Interviewer: The target is a DUF4283 domain-containing protein from Gammaproteobacteria: MKRFKFVFDIGLVDGLQMLVLTEAVLNKFFSPVVFHLHGVEIDIKELEKIILKKKAWPGGLGVDGLKLQFGLLPALDFCFLVVEESEVNDNAGLEAEIWPVLNVEGFVHAWVYDVEYDFWQNATDPLEYEAVGRSFSSFPMKDNGLPPPLGQMEIDISNNPGRNVFRQGYIEAIGSTMWLGDLFWGRVGVDRAVVIPLLESFGFKVLKYGDLLKVVASEKVFSDNSTLEKQYALRRILFGSA

The starting minibinder is: LAEHLEEYITTFESDDGYHWTVTIIKPGDDYGGDPVFFLELVNLDSDDPGDNIVKVLSLREADFVIEKIEEVNA

Designer: Every structure and binding change here is a computational prediction, not a measurement.

Interviewer: What do the binder replacements D30L and V65A do?

Designer: D30, on strand 2, has no steady partner, while V65, on the helix, rests against target L150. The pair is predicted to be neutral, so the start remains the incumbent. Leucine reaches target Q69, but alanine nearly loses L150, so a gain and a loss may cancel.

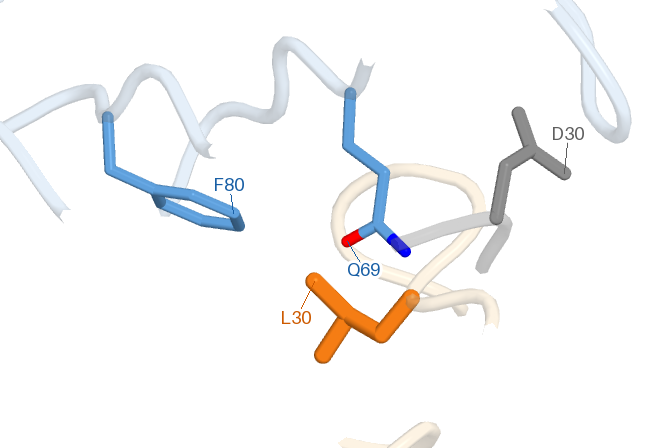
D30L near target Q69 and F80, with the old side chain gray, the new one orange and target residues blue. The close-ups each come from a single predicted structure, whose polar contacts are dashed; the text follows the consensus of the predictions, so the two can differ.

Interviewer: And R60W, on the helix?

Designer: The arginine lies against target L127. Computed binding goes up sharply, making this candidate the incumbent. Tryptophan covers both L127 and target E128, which binder S58 now meets too. A broad ring probably buries this patch better than a flexible, charged chain.

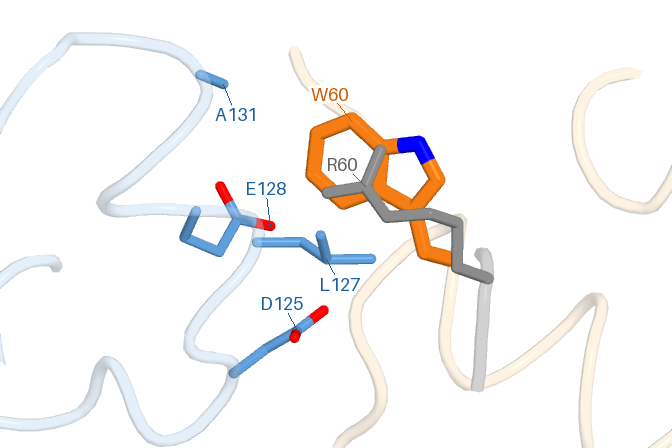
R60W beside target D125, L127, E128 and A131.

Interviewer: What about D29E with F64R?

Designer: D29, on strand 2, makes a backbone hydrogen bond to target Q69, and the helix's F64 contacts target L150 and Q152. This candidate scores below the incumbent. Glutamate only grazes target R3 and H38, arginine just brushes Q152, and binder Y31 loses target V115 and E116. A charge may suit the nonpolar L150 poorly, though neither replacement is isolated.

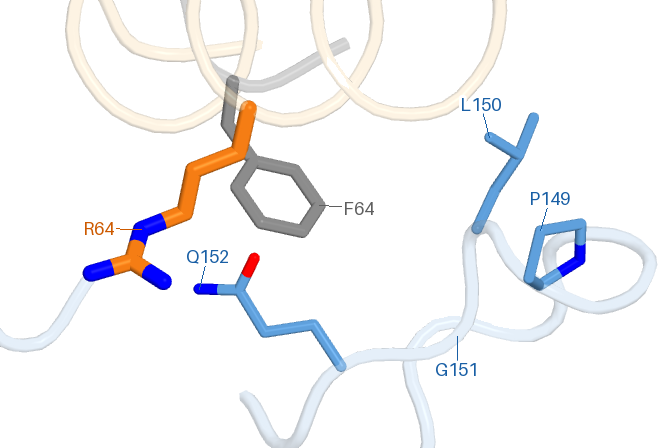
F64R beside target L150 and Q152.

Interviewer: Suppose D29E comes with W60F?

Designer: These alter the residue bonded to target Q69 and the ring over target L127 and E128. Computed binding holds level, and the incumbent stays. Glutamate forms a backbone hydrogen bond to target R3 and a salt bridge with target K67. Phenylalanine keeps both of tryptophan's partners, suggesting that a smaller ring suffices.

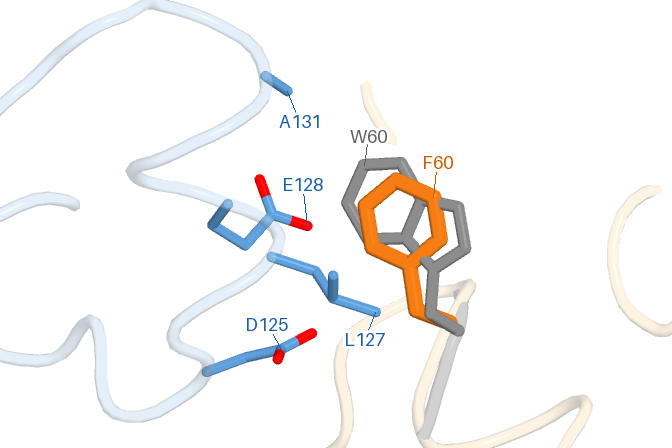
W60F beside target L127 and E128.

Interviewer: How does D16L fare?

Designer: D16 sits in a loop against target P148. The predicted effect is negative. Leucine still touches P148, but binder S14 loses target P147. Aspartate often stabilizes turns, so it may help shape this loop.

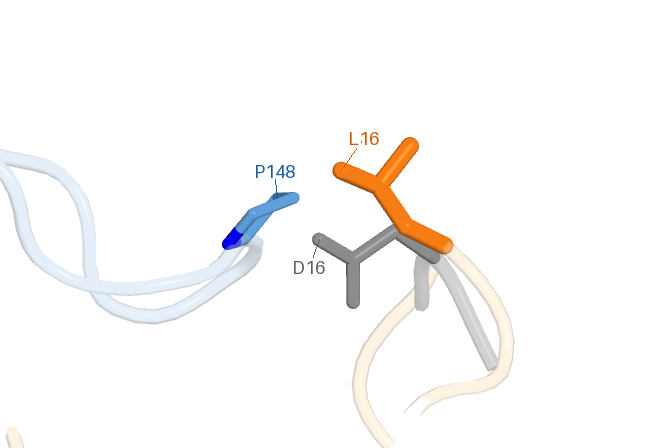
D16L beside target P148.

Interviewer: And E40L, on strand 3?

Designer: E40 touches target A75 and hydrogen bonds to its backbone. The replacement is computed to be unfavorable. Leucine stays against A75 but cannot make that bond, which may explain the drop. Binder F38, P49 and V54 also lose contact with target F80, Q168 and L73, respectively.

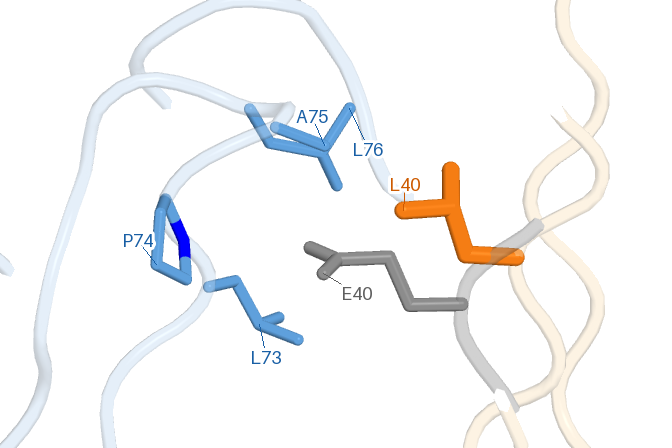
E40L beside target L73 through L76.

Interviewer: What happens with V54K and W60R?

Designer: V54, on strand 4, meets target L73 and L76, and W60 covers target L127 and E128. Computed binding goes down. Lysine keeps L76 and hydrogen bonds to target Q168, while arginine keeps L127 and forms a salt bridge with target D125. Binder P27 gains contacts, but Y31 loses target V115, E116 and F119. Given R60W's result, losing the ring probably contributes, while lysine's share is unclear.

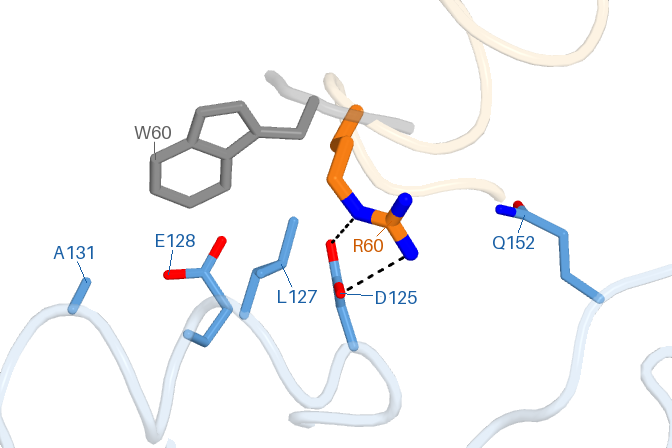
W60R beside target D125, L127 and E128.

Interviewer: What about P27I with E61Q?

Designer: P27, on strand 2, only skims target G59 and Q69. The helix's E61 touches target D125, with its negative charge near both that residue and target E154. The predicted effect is positive, and both replacements join W60 in the incumbent. Isoleucine nestles against target F80 and F166 and makes a backbone hydrogen bond to Q69. Glutamine keeps D125 and hydrogen bonds to target T124. Added nonpolar burial and reduced repulsion are both plausible, but cannot be separated.

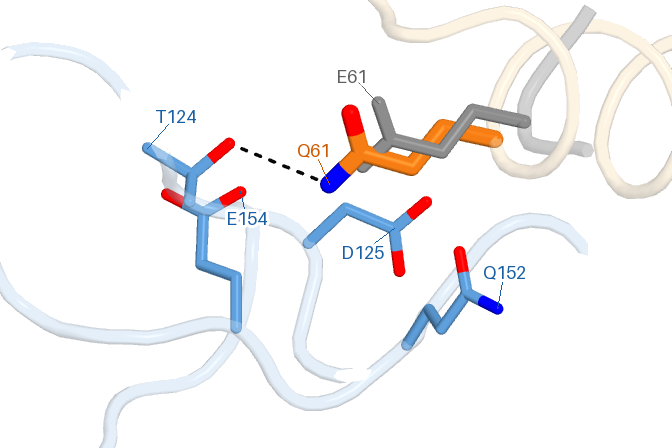
E61Q beside target T124, D125 and E154.

Interviewer: And D29L with F64V?

Designer: D29 now only grazes target R3, while F64 still meets target L150 and Q152. The candidate scores level with the incumbent, which stays. Leucine also grazes R3, valine keeps only Q152, and binder V65 loses L150. Position 64 apparently tolerates a smaller nonpolar residue.

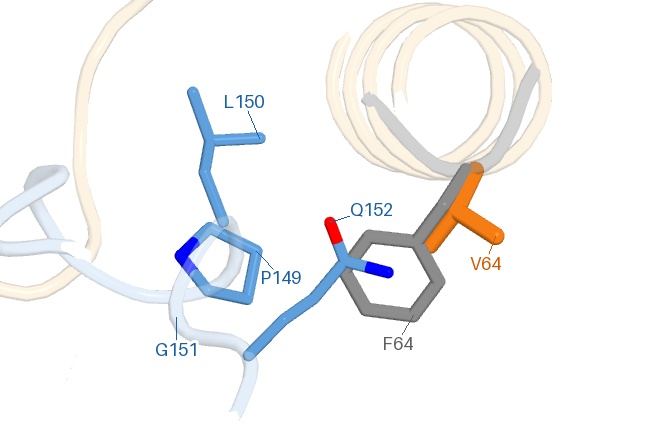
F64V beside target L150 and Q152.

Interviewer: How do D16W and Q61L compare?

Designer: D16 adjoins target P148, and Q61 bonds to target T124 while touching D125. Together the replacements are predicted to be deleterious. Tryptophan spans target P147 and P148, but leucine hardly reaches target N144 and Q152. Binder D15 and S58 lose their packing against target P149 and D125, respectively. The missing hydrogen bond, a disturbed loop, or both could be responsible.

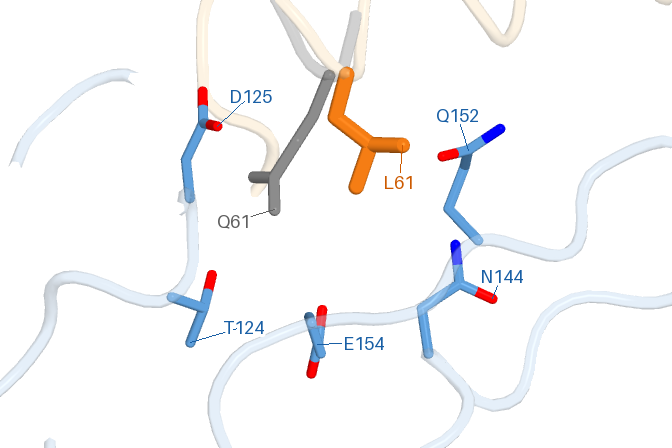
Q61L beside target T124, D125, N144 and Q152.

Interviewer: What about D15W with D29E?

Designer: The loop residue D15 lies against target P148 and P149, bonding backbone to backbone with P148, while D29 skims target R3. The predicted effect is neutral, so neither is kept. Tryptophan preserves D15's contacts, and glutamate gains a backbone hydrogen bond to R3. Position 15 probably works mainly through its backbone.

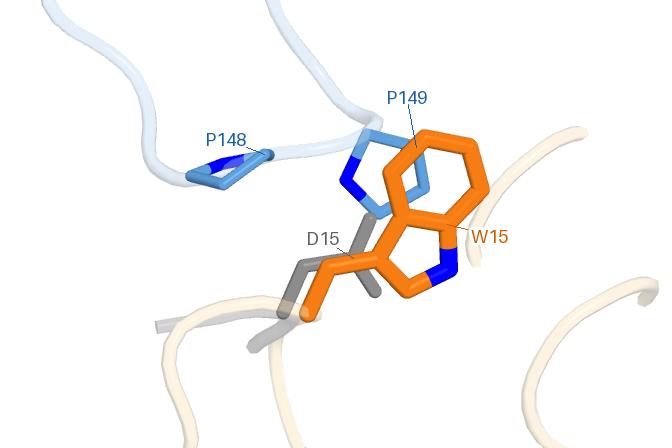
D15W beside target P148 and P149.

Interviewer: And K55R, on strand 4?

Designer: K55 touches target N144 and L146, hydrogen bonds to N144's backbone and forms a salt bridge with target E154. Computed binding is about the same, and lysine stays. Arginine loses N144 but retains L146 and the salt bridge, so a long, positive side chain seems sufficient.

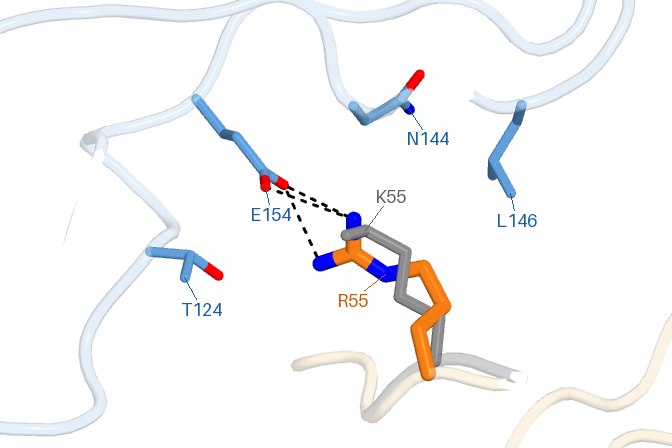
K55R beside target N144, L146 and E154.

Interviewer: What does F12I do?

Designer: F12, on strand 1, leans on target L150. The candidate roughly ties the incumbent and is not adopted. Isoleucine keeps that contact, while binder W60 and F64 pick up target A131 and G151, respectively. A ring appears unnecessary here.

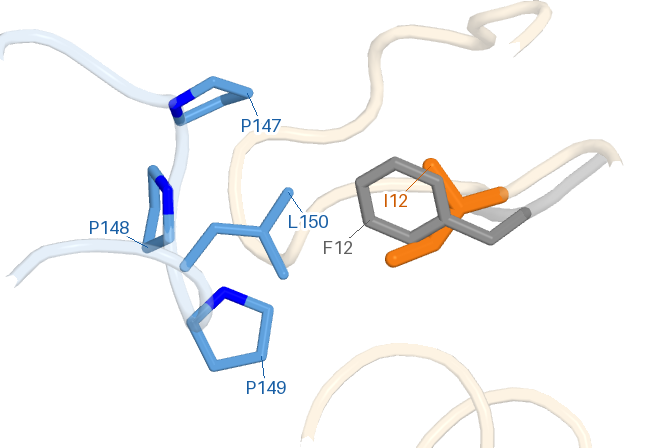
F12I beside target P147 through L150.

Interviewer: And W20Y, on strand 2?

Designer: W20 rests on target P147. The replacement is predicted to be neutral, leaving the incumbent in place. Tyrosine holds P147, while binder F12 gains target P149 and V65 loses target L150. Aromatic faces generally suit proline, and either ring seems to serve.

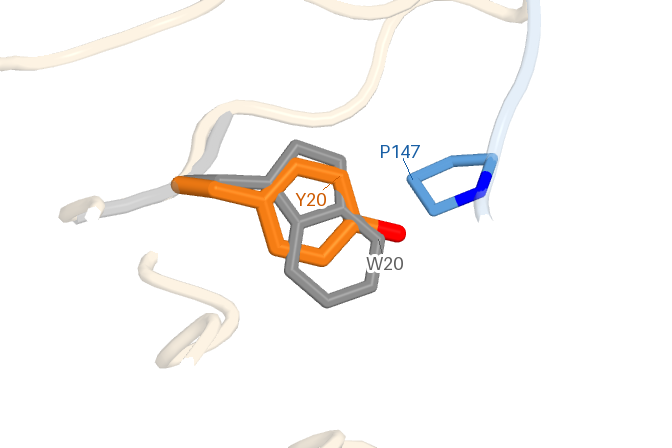
W20Y beside target P147.

Interviewer: What if W20Y and W60F come together?

Designer: W20 covers target P147, and W60 covers target L127 and E128. Computed binding again holds steady, so both tryptophans stay. The smaller rings keep those partners, phenylalanine adds target D125, and binder F12 reaches target P149. Aromatic character may matter more than ring size.

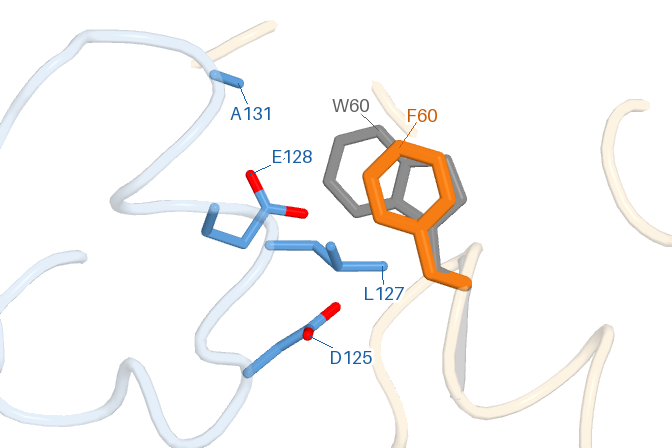
W60F beside target D125, L127 and E128.

Interviewer: Which design is best overall?

Designer: The one carrying P27I, R60W and E61Q. Its predicted binding is far above the start's, and its interface is modelled with confidence: LAEHLEEYITTFESDDGYHWTVTIIKIGDDYGGDPVFFLELVNLDSDDPGDNIVKVLSLWQADFVIEKIEEVNA

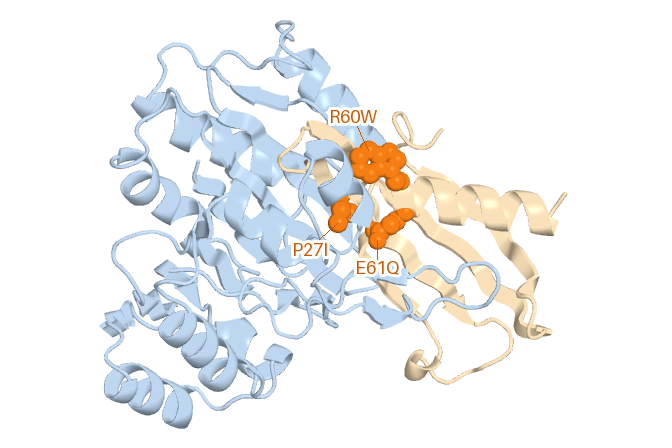
The final complex, with the target pale blue, the binder pale orange and the side chains from P27I, R60W and E61Q as orange spheres.

Interviewer: What does this target want from a binder?

Designer: The predictions most clearly favor an aromatic ring at binder position 60, over target L127 and E128. They also favor, as a pair, nonpolar isoleucine at 27 against target F80 and F166, and neutral, hydrogen-bonding glutamine at 61 beside target T124 and D125.

Along the target's proline-rich loop, P147 to L150, they favor aspartate at binder position 16, and accept tryptophan or tyrosine at 20 and smaller nonpolar residues at 12 and 64. Glutamate at 40 suits target A75, and either lysine or arginine at 55 complements target E154.

Avoid arginine at 60 and leucine at 16 or 40. Tryptophan at 16, lysine at 54, leucine at 61 and arginine at 64 are also suspect, though each is computed to be unfavorable only alongside another replacement.